# Shaping a nanobody interface with a thioredoxin-like protein

The target is a thioredoxin-like fold domain-containing protein from Eubacteriales.

Target sequence: MEIKLLGAKGCKVCQGLEQTLFDVLAELGVAAAVDKIDGVDDMVRYDVFALPGLVVNGQVKVSGRVPSKHEIAIWIKDASNAVG

Starting nanobody, numbered sequentially along its chain: QVQLVEYGGGSVQAGGYLRLSCVASGSVSRINTIGWYRQAPGKERELVASIESDGGIEYADSVKGRFTISRDNAKNTVYLQMNSLKPEDTAVYYCAALVRGYPWYLYWGQGTQVTVSS

Predicted structure:
């Protein structure tokens, strides 16, 4: 499972999302390769226009808002099941 | 909101030069990063050069040593000096600005065509 955190230098809410993601991964006991990616270049790569962003296995799950722990848990569980 | 307008595109021969400008208006004090991206036909949009608000500058490897990004804060304008142009530089060049807020937003200009003939 690969996860990309899309953010920018000085984005406090992006840092909050990072912490929430790690909390959820730890609670679920899920191993994932997590990349924290700052910069416009990666926003362009994923066709994202707003921060923060969360990408799971190449699929943009959210941009421009901070998702709840519950939402993140659903996305992580779904990604674990899809990989099989 | 930020509006971006590109100027200075056109056609030149290989080895030539062009200077692009991007004029920003609106909430310009909140711009975190502003720069140039380009898209050639059939290719993905790619970074050319960018400036962060703290002065940090980044270039794509393909343009290092040939292109120079600069800004004039009094005019809210960012420039791209393009020297030693190659046919591979042919693309639509876009100005883009990442603007602080909740959420942070990435704004784009309409683009300007640069064509380099061999």
């Amino acid at each position: 499972m690969e996860i990309k955190l899309l953010g920018a230098k000085g984005c406090k809410v992006c840092q909050g999302l990072e912490q929430t993601l790690f909390d959820v991964l730890a609670e679920l006991g899920v191993a994932a390769a997590v990349d924290k990616i700052d910069g416009v270049d990666d926003m362009v790569r994923y066709d994202v226009f707003a921060l923060p962003g969360l990408v799971v296995n190449g699929q943009v799950k959210v941009s421009g808002r901070v998702p709840s722990k519950h939402e993140i848990a659903i996305w992580i569980k779904d990604a674990s099941n899809a990989v099989g | 909101q930020v509006q971006l307008v590109e100027y200075g595109g056109g056609s030149v021969q290989a080895g030539g030069y062009l200077r692009l400008s991007c004029v920003a208006s609106g909430s310009v004090s909140r711009i975190n990063t502003i720069g140039w991206y380009r898209q050639a036909p059939g290719k993905e949009r790619e970074l050319v050069a960018s400036i962060e608000s703290d002065g940090g500058i980044e270039y794509a490897d393909s343009v290092k040593g040939r292109f120079t990004i600069s800004r004039d804060n009094a005019k809210n304008t960012v420039y791209l000096q393009m020297n030693s142009l190659k046919p591979e530089d042919t693309a639509v060049y876009y100005c883009a600005a990442l603007v602080r807020g909740y959420p942070w937003y990435l704004y784009w200009g309409q683009g300007t065509q640069v064509t380099v003939s061999s």

All structures and binding effects described here are computed predictions, not experimental measurements.

## The binder beside target Val40

The first step is Thr33Tyr in CDR1, where threonine only grazes target Val40. Predicted affinity is higher, and this variant becomes the working design. Tyrosine rests against Val40, probably because its longer side chain reaches a nonpolar surface that threonine can scarcely cover.

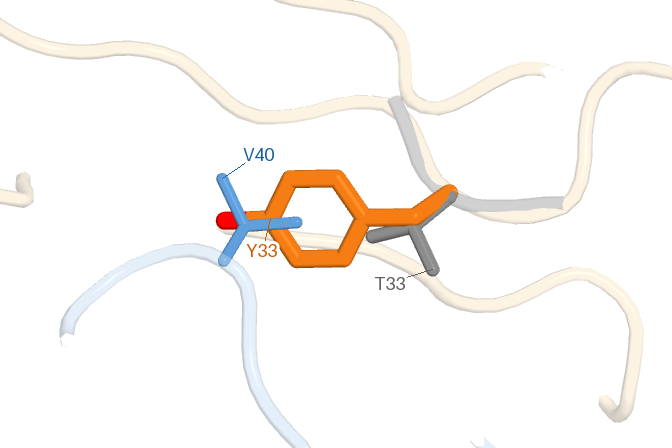
Thr33Tyr beside target Val40, with the old side chain gray, the new one orange and target residues blue. Dashes in these pictures mark polar contacts in a single prediction; a bond that most other predictions lack is treated as absent in the text.

Leu98Ile alters a CDR3 residue that lies against target Val40, Met43 and Leu51. The calculation strongly disfavors it, so Leu98 stays. No reliable binding geometry emerges. Both side chains are hydrophobic and equal in size, which suggests that branching next to the backbone is poorly suited to this site.

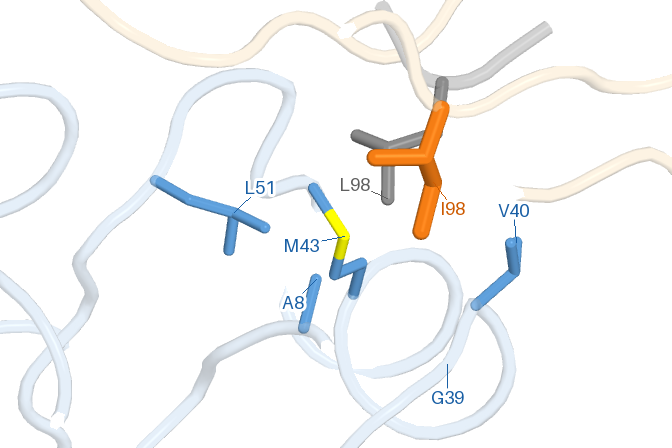
Leu98Ile near target Val40, Met43 and Leu51.

## CDR3 and the neighboring loops

Glu52Gln/Pro103Asn/Tyr105Val replaces a CDR2 glutamate that brushes target Lys9, a proline against target Ala50 and Gly64, and a tyrosine against Ala50. The variant is predicted to bind much more weakly and is dropped. Asn103 hydrogen-bonds to the Gly64 backbone, but Gln52 makes no lasting contact and Val105 only skims the surface. Binder Asp54 also loses its salt bridge to Lys9, and binder Trp108 leaves target Phe49. One new hydrogen bond apparently cannot offset these losses.

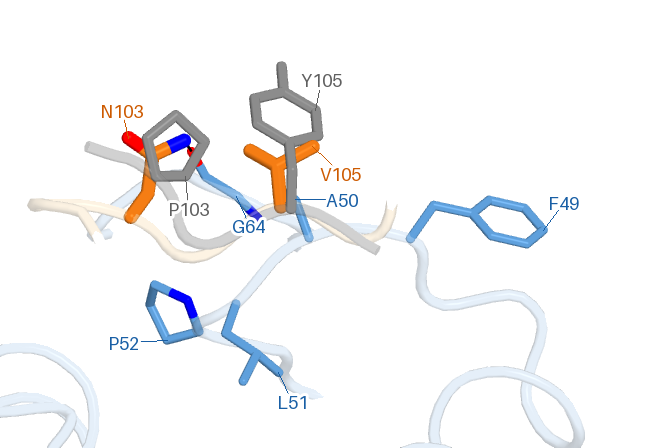
Pro103Asn and Tyr105Val near target Phe49, Ala50 and Gly64.

Trp104Thr/Tyr105Val/Leu106Thr changes consecutive CDR3 residues. Trp104 covers target Ala8, Gly10, Cys11 and Leu51, Tyr105 meets Ala50, and Leu106 contacts Val40, Met43 and Phe49. Residues 104 and 106 also form backbone-to-backbone hydrogen bonds with Leu51 and Phe49, respectively. The modelled interface deteriorates sharply, and the set is discarded. The binder's placement becomes uncertain, plausibly because so much nonpolar surface is removed at once.

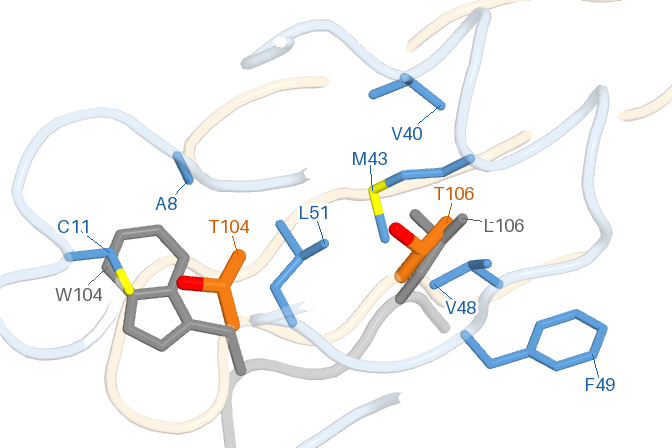
Trp104Thr and Leu106Thr near target Cys11, Met43, Phe49 and Leu51.

Tyr33Arg/Glu52Ser/Leu106Phe alters the ring on target Val40, the light touch on Lys9 and the leucine against Val40, Met43 and Phe49. Predicted affinity is far lower, so none is kept. Without a dependable model of the complex, the substitutions cannot be judged separately.

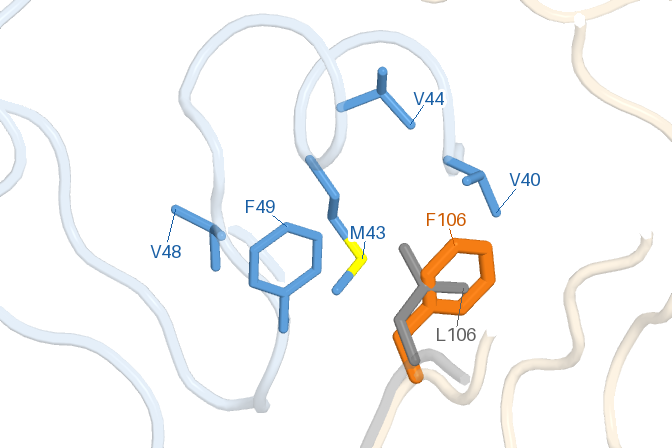
Leu106Phe near target Val40, Met43 and Phe49.

Tyr33Thr/Pro103Gly/Trp104Tyr restores the original threonine beside target Val40, removes the proline on Ala50 and Gly64, and shrinks the ring over Cys11 and Leu51. This combination is much inferior by the score and is set aside. Tyr104 keeps its backbone bond and adds a hydrogen bond to the target Lys9 backbone. However, Thr33 has no stable contact, Gly103 makes only glancing ones, and binder Tyr37 leaves target Val44. Reduced packing and a more flexible loop may both contribute.

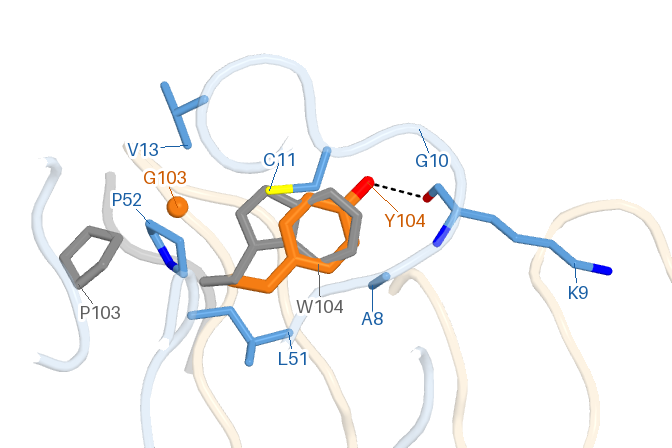
Trp104Tyr and Pro103Gly near target Lys9, Cys11, Val13 and Leu51.

Pro103Phe/Trp104Phe/Tyr105Ile acts on the stretch spanning target Gly64, Ala50, Leu51 and the Ala8–Cys11 loop. The variant is predicted to bind more tightly and becomes the working design, retaining Tyr33. Phe103 spreads across target Val13, Leu51, Pro52, Gly64 and Arg65, while Phe104 preserves tryptophan's contacts and Ile105 still meets Ala50. The broader coverage at 103 is a plausible explanation, although this step does not isolate it.

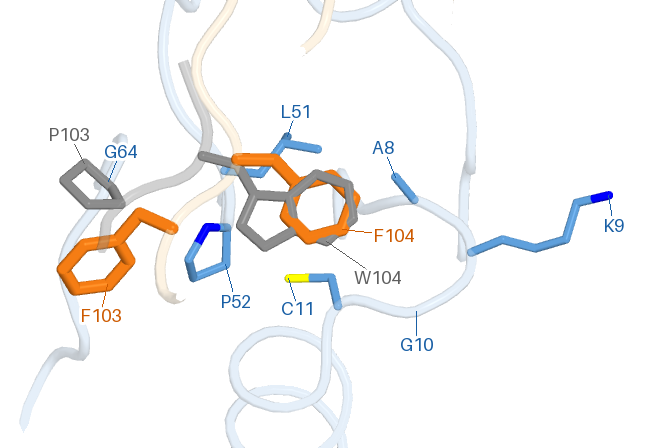
Trp104Phe and Pro103Phe near target Cys11, Leu51, Pro52 and Gly64.

## Contacts around target Val13, Lys9 and Phe49

Tyr102Met replaces the CDR3 ring lying on target Val13. Predicted affinity is essentially unchanged, and Tyr102 stays. Methionine also meets Val13, though binder Ile105 slips off target Ala50. A flexible nonpolar chain seems able to stand in for the ring here.

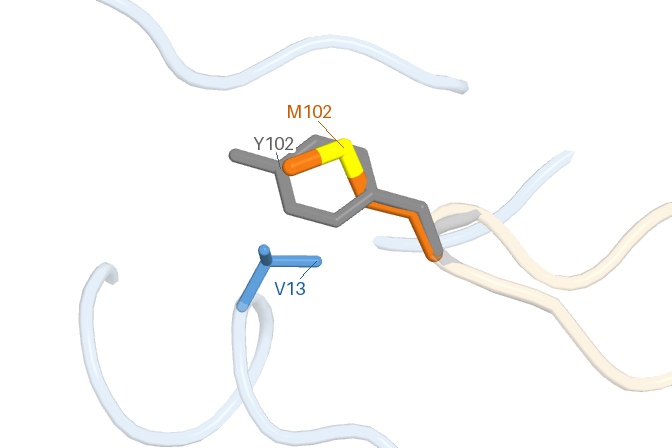
Tyr102Met beside target Val13.

Phe104Val removes the ring that covers target Ala8, Gly10, Cys11 and Leu51. The calculation disfavors this heavily, and Phe104 remains. Valine keeps the backbone bond but no longer reaches Gly10. Binder Phe103 also loses target Leu51, and Ile105 loses Ala50, suggesting that the ring helps seat its neighbors.

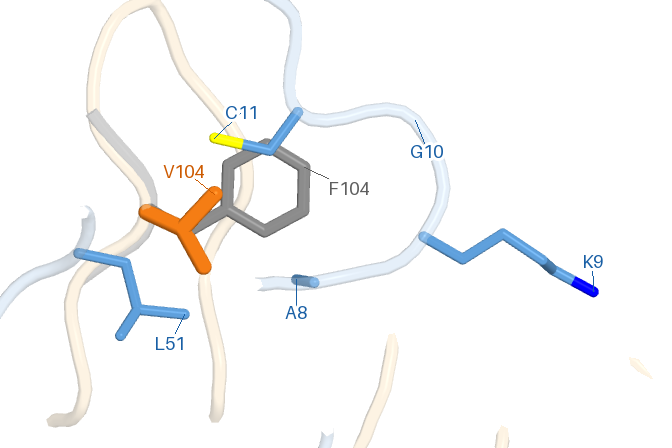
Phe104Val near target Ala8, Gly10, Cys11 and Leu51.

Asp54Tyr replaces the CDR2 partner in a salt bridge with target Lys9. The two designs are about equal by the score, so Asp54 is retained. Tyrosine finds no consistent contact. The bridge therefore appears to contribute little, as is common for charge pairs exposed to water.

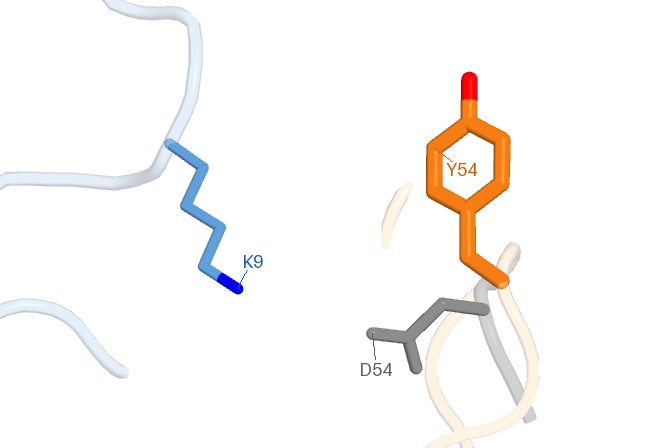
Asp54Tyr beside target Lys9.

Leu106Tyr puts a phenolic ring where leucine meets target Val40, Met43 and Phe49. Much weaker binding is predicted, and the substitution is rejected. The calculation cannot settle on a docking arrangement, perhaps because a rigid ring with a polar tip fits this nonpolar site poorly.

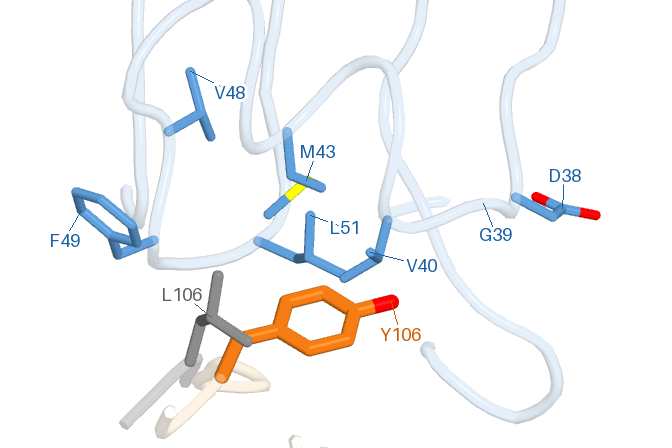
Leu106Tyr near target Val40, Met43 and Phe49.

Leu106Val shortens that same side chain against target Val40, Met43 and Phe49. The modelled interface deteriorates greatly, so leucine stays. Valine keeps those partners and the backbone bond, and binder Glu52 even gains a salt bridge to target Lys9. Yet binder Leu98 loses target Met43, and Phe103 loses Val13. Leucine's exact shape may hold the rest of CDR3 in place.

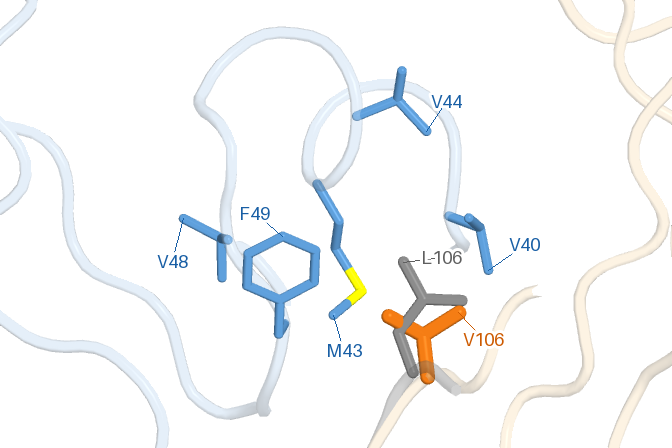
Leu106Val near target Val40, Met43 and Phe49.

Phe104Tyr adds a hydroxyl to the ring over target Ala8, Gly10, Cys11 and Leu51. The calculation shows no clear preference, and the working design keeps phenylalanine. Tyrosine preserves the packing and adds hydrogen bonds to the target backbone at Lys9 and Gly10. These may merely repay the cost of stripping water from the polar groups.

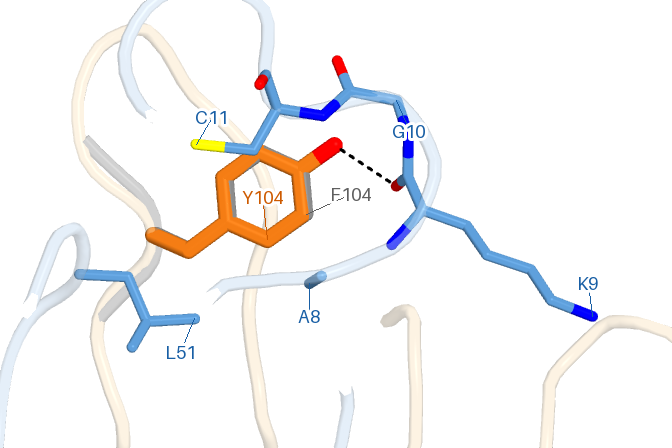
Phe104Tyr near target Lys9, Gly10, Cys11 and Leu51.

## The nonpolar surface from target Cys11 to Met43

Asn32Ser/Phe103Leu/Leu106Glu changes a CDR1 residue that grazes target Lys9, the ring spanning Val13, Leu51, Pro52, Gly64 and Arg65, and the leucine on Val40, Met43 and Phe49. Predicted affinity falls steeply, and the set is dropped. No trustworthy complex results. A carboxylate among nonpolar residues is a likely liability, though the other substitutions may share the cost.

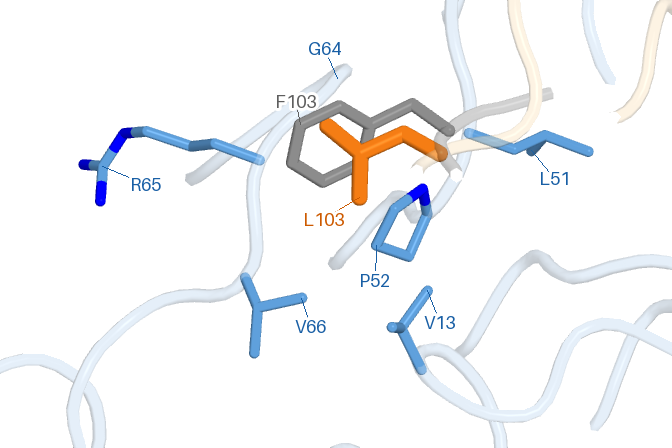
Phe103Leu near target Val13, Leu51, Pro52 and Arg65.

Phe104Leu places an aliphatic chain where the ring meets target Ala8, Gly10, Cys11 and Leu51. The variant is far inferior by the score and is not adopted. Leucine holds Cys11, Leu51 and the backbone bond but misses Ala8 and Gly10, and binder Ile105 again leaves target Ala50. Together with the valine result, this suggests that the site needs a broad, flat ring.

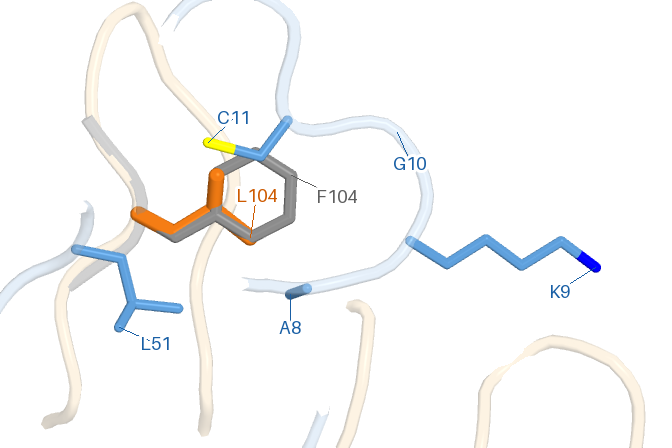
Phe104Leu near target Ala8, Gly10, Cys11 and Leu51.

Tyr33Val/Tyr102Val/Leu106Trp shrinks the residues on target Val40 and Val13 and enlarges the one against Val40, Met43 and Phe49. It is predicted to bind much more weakly, leaving the working design unchanged. Trp106 keeps leucine's partners, but both valines largely lose touch with the target. Binder Leu98 leaves target Val40, and binder Tyr37 loses a hydrogen bond to target Asp41. Short side chains and displacement by tryptophan could each be responsible.

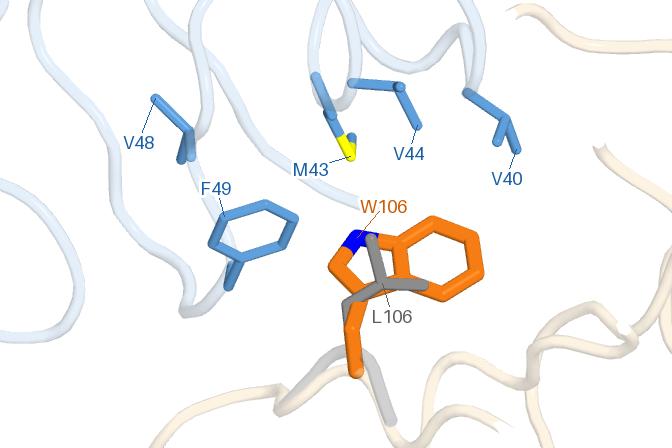
Leu106Trp near target Val40, Met43 and Phe49.

Leu98Met/Phe103Pro/Phe104Tyr alters the leucine now on target Val40 and Met43, the ring reaching from Val13 to Arg65, and the ring over Cys11 and Leu51. Predicted affinity is lower, and the variant is discarded. Met98 retains only Met43, Pro103 retains only Gly64, and binder Tyr37 loses target Val40 and Asp41. Binder Tyr102 gains contacts with target Pro52, Arg65 and Val66, apparently too little to compensate. Since Phe104Tyr alone is neutral, the other substitutions are likelier causes.

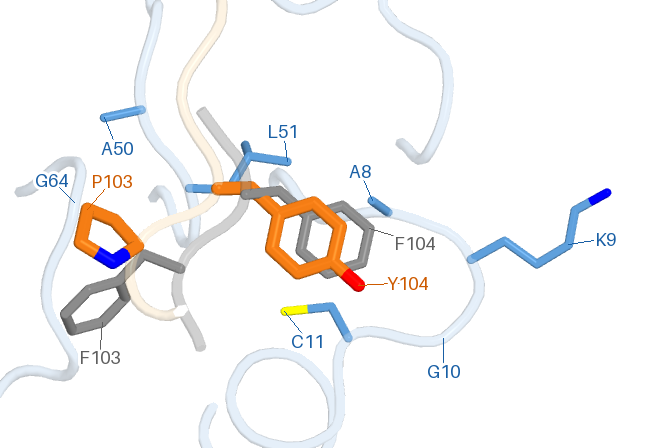
Phe104Tyr and Phe103Pro near target Cys11, Leu51 and Gly64.

Tyr33Leu/Leu98Gln/Leu106Lys replaces residues that all touch target Val40, with the leucines also meeting Met43. The calculation strongly disfavors the combination, which is not kept. The binder has no well-defined position, as might be expected when an amide and a charge face a hydrophobic patch.

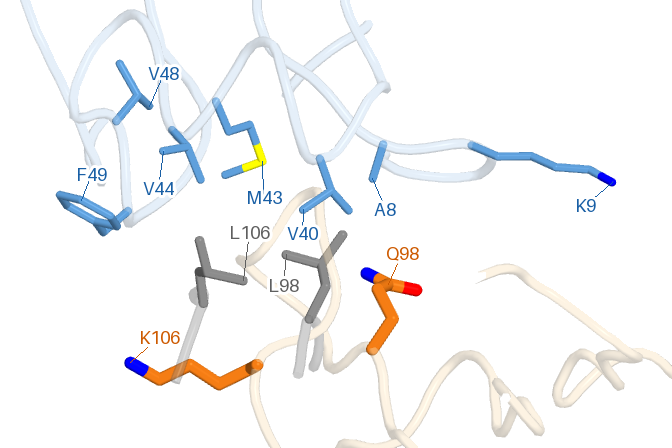
Leu106Lys and Leu98Gln near target Val40, Met43 and Phe49.

Leu98His/Tyr102Ser/Ile105Lys changes the contacts with target Val40 and Met43, Val13, and Ala50, respectively. The modelled interface deteriorates severely, and the working design stands. No credible bound arrangement is found. Increased polarity is a reasonable explanation, but it cannot be pinned to one position.

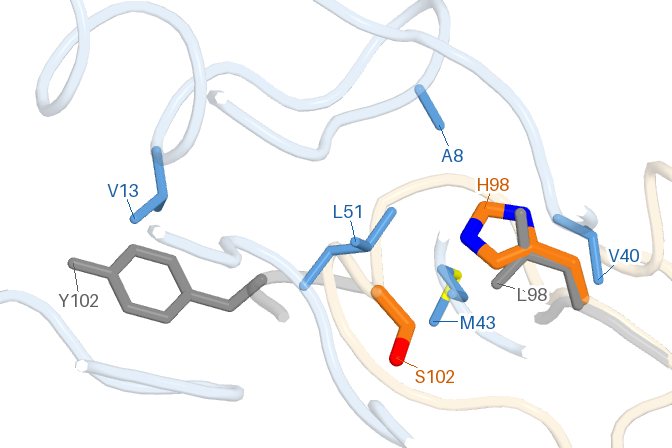
Leu98His and Tyr102Ser near target Val13, Val40 and Met43, with the variant overlaid on the earlier design's pose.

## The interface as a whole

The best design carries Thr33Tyr/Pro103Phe/Trp104Phe/Tyr105Ile. It is predicted to bind far more tightly than the starting nanobody, and its interface is modelled with confidence.

Final sequence: QVQLVEYGGGSVQAGGYLRLSCVASGSVSRINYIGWYRQAPGKERELVASIESDGGIEYADSVKGRFTISRDNAKNTVYLQMNSLKPEDTAVYYCAALVRGYFFILYWGQGTQVTVSS

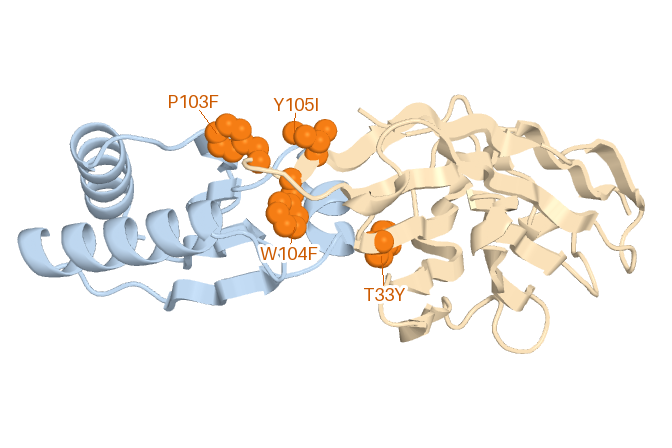
The final complex, with the target pale blue, the binder pale orange and side chains that differ from the start as orange spheres.

The predictions favor a closely fitted, nonpolar CDR3 whose backbone hydrogen-bonds to target Leu51 and Phe49. Binder position 104 needs an aromatic ring over target Ala8, Gly10, Cys11 and Leu51, with phenylalanine and tyrosine about equal. Positions 98 and 106 favor leucine against target Val40 and Met43, and position 33 favors tyrosine over threonine beside Val40. Phe103, spanning target Val13, Pro52 and Arg65, and Ile105, on Ala50, are supported as part of a combined change. Framework residues Tyr37 and Trp108 complete the cover of target Val40, Val44 and Phe49, although neither is varied.

There is more latitude at binder position 102, which accepts methionine, and at 54, whose salt bridge appears dispensable. The calculations argue against aliphatic residues at 104, isoleucine at 98, valine or tyrosine at 106, and combinations that bring polar or charged groups onto the nonpolar patch. Extra hydrogen bonds or salt bridges do not make up for lost packing in these models.